Reading a nanobody interface, edit by edit

The target is a putative restriction endonuclease domain-containing protein from Myxococcota, or possibly one domain of it. The site lies along a strand and its neighboring loops and helices. All structures and outcomes here are computed by a structural model, and none has been checked by measurement.

Target sequence: MRKAAVYAAAGIPEYWIVNLHDDVVEVSRAPQREARAYTETRVARRGERLELVALPGTSAAVDDLLPED

Starting nanobody: QVQLQESGGGLVQAGGSLRLSCAASGSTFSSYIMDWDRQAPGKQRELVATIDTDGSTDYADSVKGRFTISRDNAKNTVYLQMNSLKPEDTAVYYCNADRFLGGMAIIEYWGQGTQVTVSS

Predicted structure:
Amino acid sequence: MRKAAVYAAAGIPEYWIVNLHDDVVEVSRAPQREARAYTETRVARRGERLELVALPGTSAAVDDLLPED
Amino acid sequence: QVQLQESGGGLVQAGGSLRLSCAASGSTFSSYIMDWDRQAPGKQRELVATIDTDGSTDYADSVKGRFTISRDNAKNTVYLQMNSLKPEDTAVYYCNADRFLGGMAIIEYWGQGTQVTVSS
Repeated sequence: MRKAAVYAAAGIPEYWIVNLHDDVVEVSRAPQREARAYTETRVARRGERLELVALPGTSAAVDDLLPED
Repeated sequence: QVQLQESGGGLVQAGGSLRLSCAASGSTFSSYIMDWDRQAPGKQRELVATIDTDGSTDYADSVKGRFTISRDNAKNTVYLQMNSLKPEDTAVYYCNADRFLGGMAIIEYWGQGTQVTVSS
């Protein structure tokens, strides 16, 4: 079972994957409990910023989440 | 910021054993849920084993009885002991760390992976 399904079923508003292998951040939002899935997904790359939907006004630069190469 | 470094992969004959290690750097390792995923060519990424902050473990049916996940919080390291290896276990194995942000968000860190190849 994928962890995204567990988290969506629990109603966790956001699920971010800091993918160190591909050097991206994968963001899942808008959980649907019954479907056990997030309905909004986005891939963010260096040079972009992400905002926490659950904490408006809070943001992070993708560059700060990823290690220097 | 969390950095994950997997090691211990390689080529092994069927029936053999390998022990994977994942060293975590950064802050509070003991507060992360740690897991191992794997992905074989042409297949979907599969959760293999997970270990919670309290030491509770869970395993995929395909590896139960053969693989053991453990953690050493003093060394900031998680391990995967893989016994009775089969060619079907051939994959890139990824170390992951999950951080919960107050019940509102989860940030999961995926490592770069280590190759395990099991020959017949």

Numbering is sequential along each chain, not by an antibody scheme. Initially, binder Ile106 and Glu108 in CDR3, followed by framework Trp110, form backbone hydrogen bonds along target residues Glu14 to Leu20. Binder Asp35, Asp98 and Glu108 form salt bridges with target Lys3. Each step edits the reference, meaning the best binder so far.

Step 1. Do the CDR3 edits Gly103 to Ala and Met104 to Arg enhance binding? Prediction: Yes, they enhance it. Ala103, like the glycine, only grazes target Ile12 and Pro13. Arg104 keeps the backbone hydrogen bond to target Glu14 but gives up packing on Ala54, and binder Tyr94 leaves target His21. These contacts do not explain the gain. Both edits carry forward.

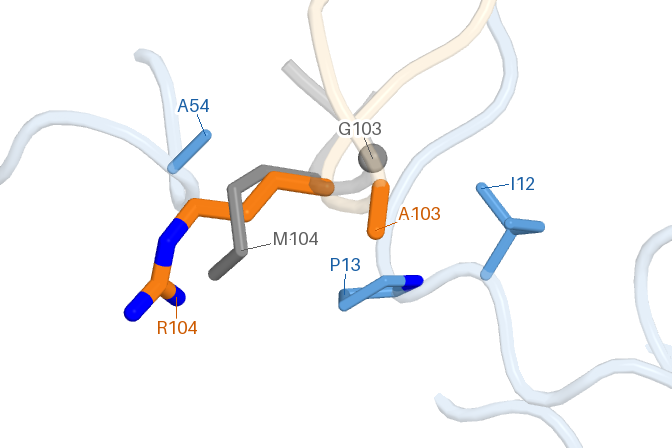
Met104 to Arg and Gly103 to Ala near target Ile12, Pro13 and Ala54, with old side chains gray, new ones orange and target residues blue. Dashes in these pictures mark polar contacts in a single prediction; the text follows the consensus of the predictions, so the two can differ.

Step 2. Do Leu101 to Met, Gly102 to Arg and Ala103 to Gly, all in CDR3, improve recognition of the target? Prediction: Yes, recognition improves. Previously without steady contacts, positions 101 and 102 now rest on target Trp16 and Leu55, respectively, while Gly103 remains peripheral. Binder Phe100 shifts from target Tyr7 to Ile12, binder Ile107 gains target Val18, and binder Arg104 trades its backbone bond for packing on target Pro13. Broader nonpolar coverage may explain the gain. This becomes the reference.

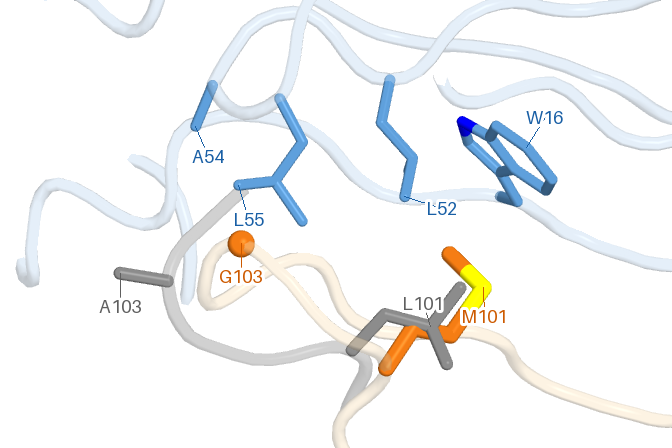
Ala103 to Gly and Leu101 to Met near target Trp16, Leu52, Ala54 and Leu55, with the old binder overlaid on the new pose.

Step 3. Identify the impact on binding strength of Asp35 to Gln in CDR1, with Gly103 to Arg and Arg104 to Trp in CDR3. Prediction: Strength decreases sharply. The model cannot place this variant reliably. Glutamine lacks the charge that paired Asp35 with target Lys3, and the other edits add bulk near target Pro13. Either change could be responsible.

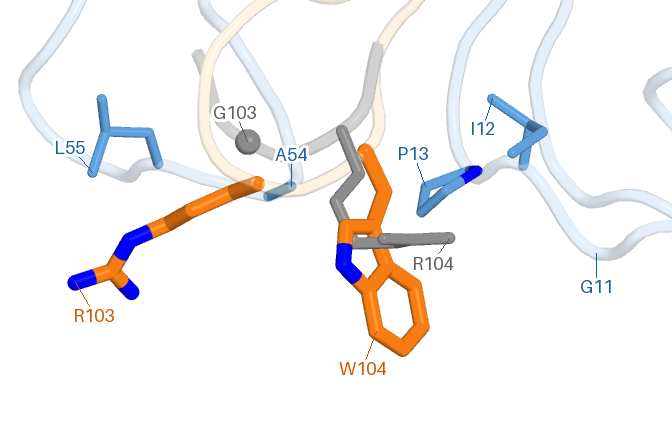
Arg104 to Trp and Gly103 to Arg near target Ile12, Pro13, Ala54 and Leu55.

Step 4. Which binds more tightly, the reference or a variant with Arg102 to Gln, Glu108 to Val and Tyr109 to Arg in CDR3? Prediction: The reference, by far. No dependable complex emerges. Valine cannot reproduce Glu108's salt bridge to target Lys3 or hydrogen bond to Tyr15, and arginine puts charge where Tyr109 covered target Val18. Both are plausible costs, inseparable from replacing Arg102 on target Leu55.

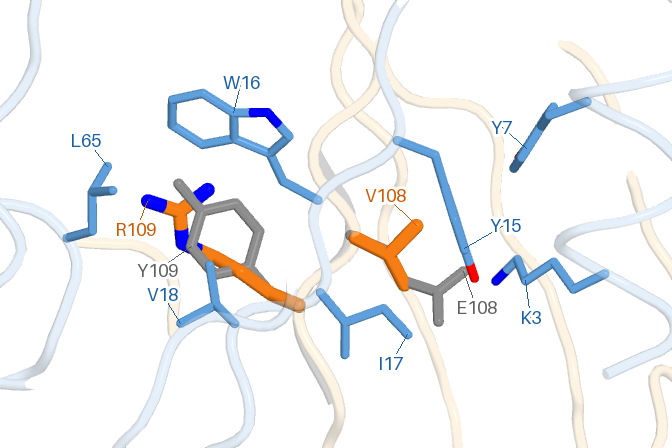
Glu108 to Val and Tyr109 to Arg near target Lys3, Tyr15, Ile17 and Val18.

Step 5. Does a CDR3 variant with Asp98 to Ala, Arg102 to Ile and Glu108 to Asp enhance binding? Prediction: No, binding is essentially unaltered. Ala98 loses the salt bridge to target Lys3 and hydrogen bond to Tyr7. The shorter Asp108 keeps its polar bonds but leaves target Ile17, while Ile102 covers target Leu52 as well as Leu55. Gains may offset losses. The reference stays.

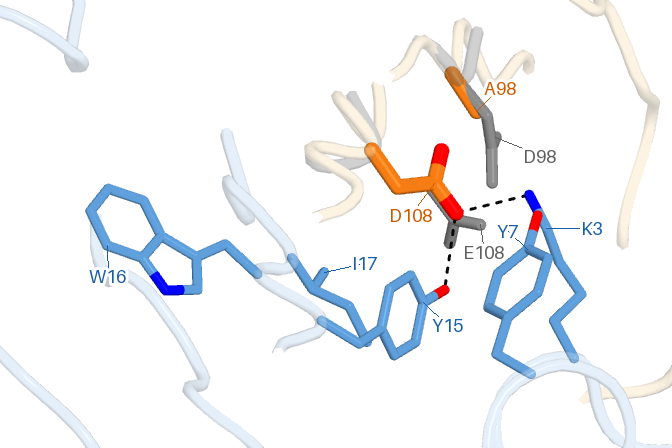
Glu108 to Asp and Asp98 to Ala near target Lys3, Tyr7, Tyr15 and Ile17.

Step 6. Do Asp35 to Gln in CDR1 and Ile106 to Glu in CDR3 improve recognition? Prediction: No, recognition worsens greatly. The binder's position becomes uncertain. Ile106 sat among target Tyr7, Ile12 and Tyr15, where burying a charge is probably costly, but the same variant also removes Asp35's charge beside target Lys3.

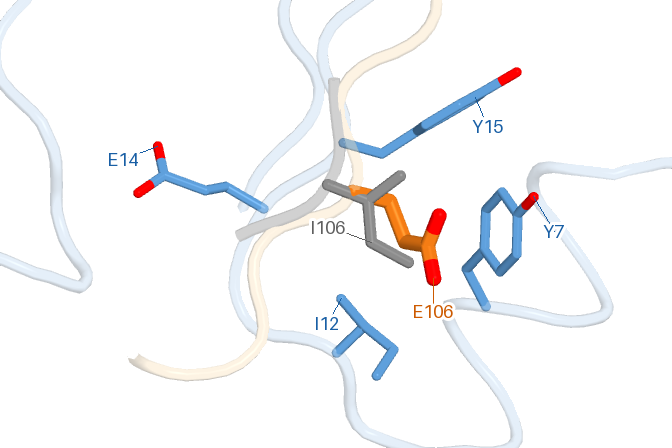
Ile106 to Glu among target Tyr7, Ile12, Glu14 and Tyr15.

Step 7. Identify the impact of Ala105 to Gly and Tyr109 to Phe in CDR3. Prediction: Binding strength increases. Gly105 only brushes target Glu14, where alanine packed, and Phe109 keeps an aromatic ring on target Val18. Binder Met101 now reaches target Glu14, and binder Trp110 reaches target His21. Glycine's flexibility may let the loop settle, and the tyrosine hydroxyl seems dispensable. Both edits join the reference.

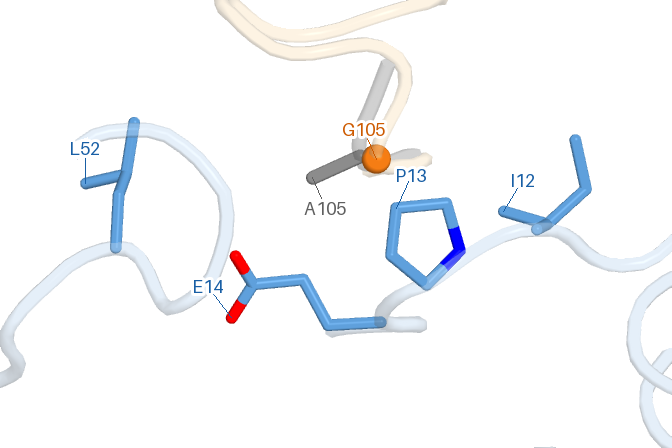
Ala105 to Gly near target Ile12, Pro13, Glu14 and Leu52.

Step 8. Compare the reference with a CDR3 variant carrying Ile106 to Tyr and Phe109 to Val: which binds more tightly? Prediction: The reference, by a wide margin. The variant has no trustworthy pose. Tyrosine may be too large for Ile106's niche among target Tyr7, Ile12 and Tyr15, while valine offers target Val18 less surface than the ring did.

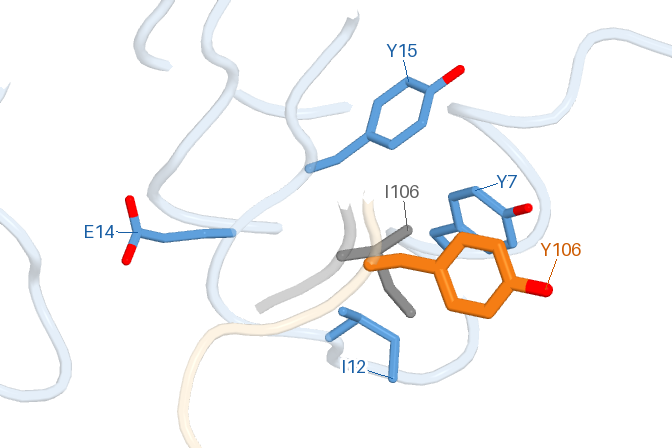
Ile106 to Tyr among target Tyr7, Ile12, Glu14 and Tyr15.

Step 9. Does Thr28 to Gly in CDR1, with Asp98 to Pro and Phe109 to Tyr in CDR3, enhance binding? Prediction: No, it reduces binding. Position 28 stays clear of the target, and Tyr109 still covers target Val18. Pro98 gives up the bonds to target Lys3 and Tyr7, although binder Asp37 picks up Lys3. Since alanine at 98 was tolerated in step 5, proline's rigidity or the restored Tyr109 may contribute.

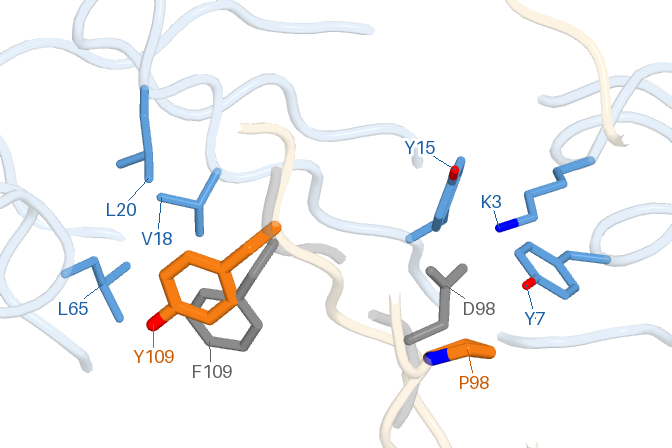
Asp98 to Pro and Phe109 to Tyr near target Lys3, Tyr7, Tyr15 and Val18.

Step 10. Do the CDR3 edits Asp98 to Glu, Gly103 to Phe and Phe109 to Lys improve recognition? Prediction: No, recognition is far worse. No convincing arrangement is found. Glu98 keeps its charge but may be too long for Asp98's fit against target Lys3 and Tyr7. Phe103 adds bulk near target Pro13, and Lys109 brings charge to nonpolar target Val18. The cause cannot be isolated.

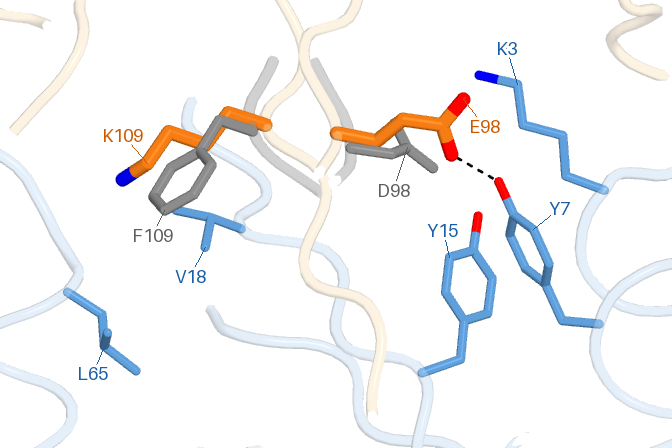
Asp98 to Glu and Phe109 to Lys near target Lys3, Tyr7, Tyr15 and Val18.

Step 11. Identify the impact of Asp35 to Tyr in CDR1, with Met101 to His and Arg102 to Val in CDR3. Prediction: Binding strength falls steeply. Tyr35 touches target Lys3 without a salt bridge, and His101 abandons methionine's packing on target Glu14 and Trp16. Packing on target Ile17, Val18 and Asn19 also thins. Val102 adds target Leu52 to its contact with Leu55, apparently too little to compensate.

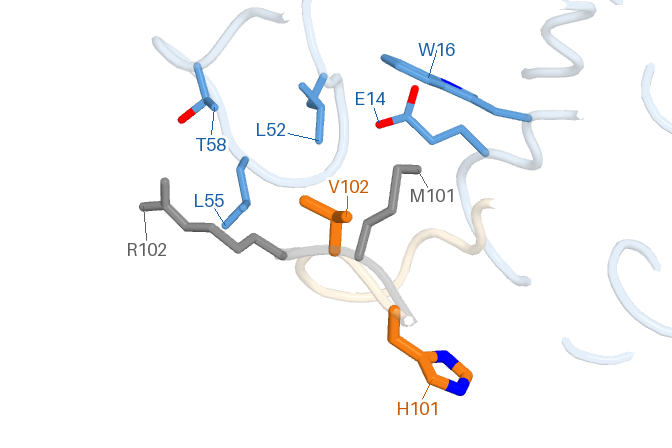
Arg102 to Val and Met101 to His near target Glu14, Trp16, Leu52 and Leu55.

Step 12. Which binds more tightly, the reference or a variant with Asp35 to Asn in CDR1 plus Arg104 to His and Gly105 to Phe in CDR3? Prediction: The reference, by a large margin. Neutral Asn35 scarcely reaches target Lys3. His104 swaps target Pro13 for Ala54 and a backbone bond to Glu14. Phe105 covers target Glu14, Trp16 and Leu52, seemingly displacing binder Met101. New contacts need not repay those they cost.

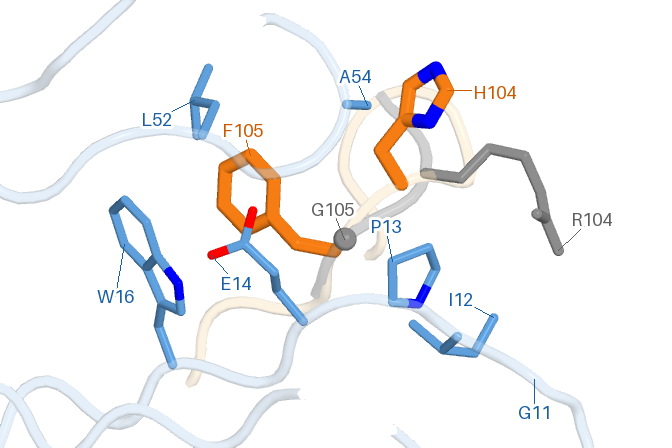
Arg104 to His and Gly105 to Phe near target Pro13, Glu14, Trp16, Leu52 and Ala54.

Step 13. Do Phe100 to Leu and Met101 to Leu in CDR3 enhance binding? Prediction: No, they reduce it. Leu100 loses the ring's contact with target Ile12, and Leu101 retains target Trp16 but not Glu14. Both remain nonpolar, so reach and shape probably matter here.

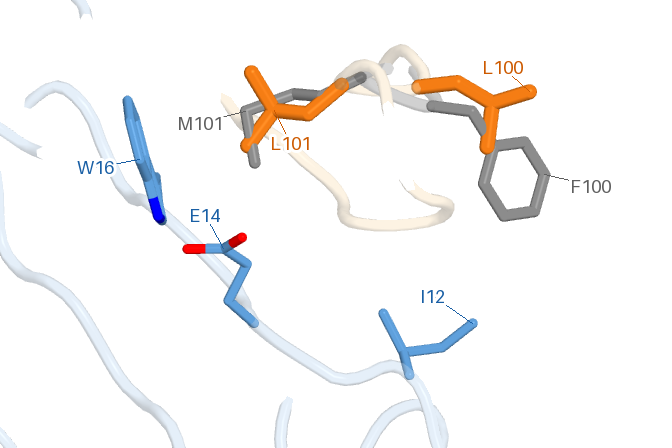
Met101 to Leu and Phe100 to Leu near target Ile12, Glu14 and Trp16.

Step 14. Does Thr50 to Ala in CDR2, with Arg102 to Tyr and Phe109 to Leu in CDR3, improve recognition? Prediction: No, it worsens considerably. Ala50 loses a marginal contact with target Arg2, Tyr102 merely skims target Leu52 and Leu55, and Leu109 still meets target Val18. Binder Trp110 leaves target His21. These modest changes do not readily explain so large a drop.

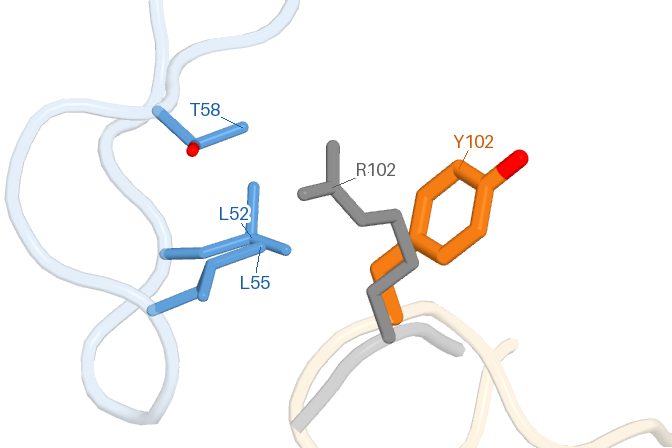
Arg102 to Tyr near target Leu52, Leu55 and Thr58.

Step 15. Identify the impact of Asn96 to Tyr, Asp98 to Ile and Ile107 to Ala in CDR3. Prediction: Binding strength decreases greatly. The model settles on no credible complex. The first two edits put bulky, uncharged side chains near target Lys3, and alanine removes most of the side chain that lay on target Trp16 and Val18. Any of them could contribute.

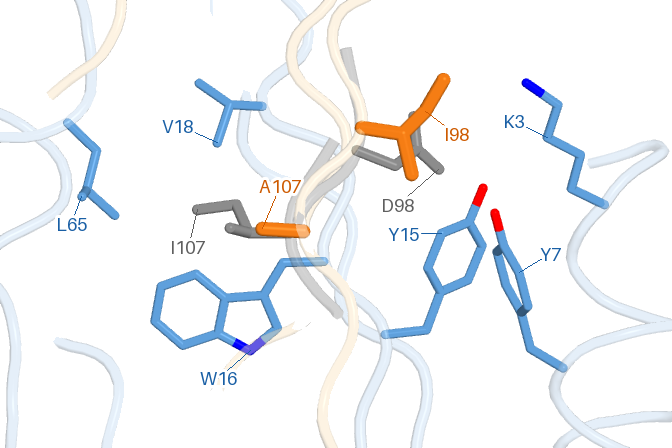
Asp98 to Ile and Ile107 to Ala near target Lys3, Tyr7, Trp16 and Val18.

Step 16. Compare the reference with a variant carrying Thr28 to Gly and Ser31 to Asp in CDR1 and Arg102 to Ala in CDR3: which binds more tightly? Prediction: The variant. Neither CDR1 position holds a steady target contact before or after, and Ala102 only grazes target Leu52 and Leu55, where arginine packed on Leu55. The contacts leave the gain unexplained. All three edits are kept.

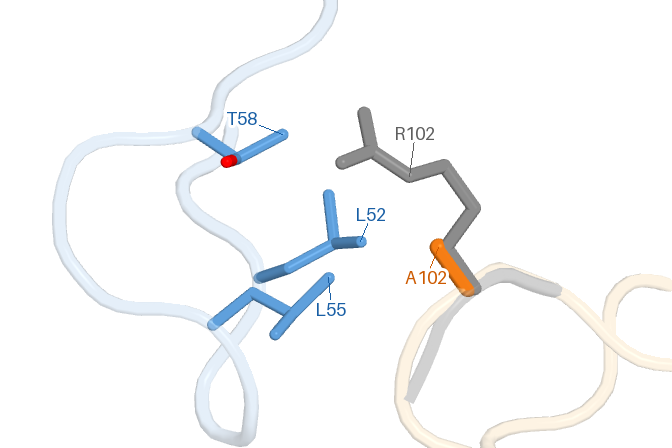
Arg102 to Ala near target Leu52, Leu55 and Thr58.

The best design combines steps 1, 2, 7 and 16. It is predicted to bind far better than the start, with a confidently modelled interface.

Final nanobody: QVQLQESGGGLVQAGGSLRLSCAASGSGFSDYIMDWDRQAPGKQRELVATIDTDGSTDYADSVKGRFTISRDNAKNTVYLQMNSLKPEDTAVYYCNADRFMAGRGIIEFWGQGTQVTVSS

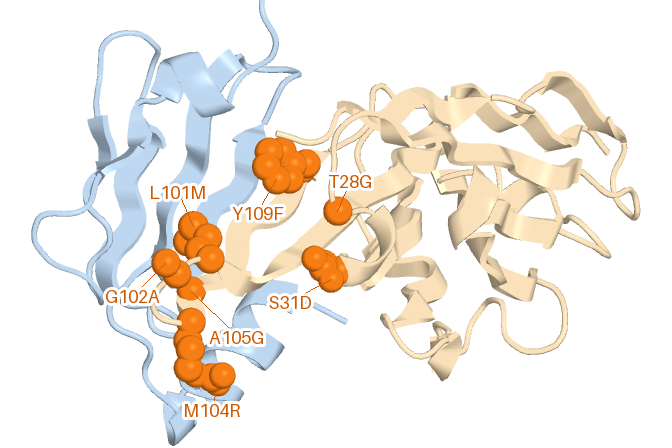
The final complex, with the target pale blue, the binder pale orange and side chains that differ from the start as orange spheres.

The predictions favor a binder that pairs its backbone with the target strand at Glu14, Trp16 and Val18, and supplies acidic partners for target Lys3. Every variant replacing binder Asp35 fares far worse, though none changes it alone. Binder position 108 appears to accept either acid, while Asp98 can be spared in at least one combination.

They also favor well-fitted nonpolar side chains: binder Ile106 among target Tyr7, Ile12 and Tyr15, Phe100 on target Ile12, Met101 and Ile107 on target Trp16, an aromatic residue at 109 on target Val18, and Trp110 against target Ile17, Asn19 and His21. Small residues suit binder positions 103 and 105, and 102 needs no large side chain. With the caution that every edit came in combination, the predictions argue against neutralizing Asp35, placing charge at 106 or 109, trimming the nonpolar anchors, and adding bulk at 103, 105 or 106.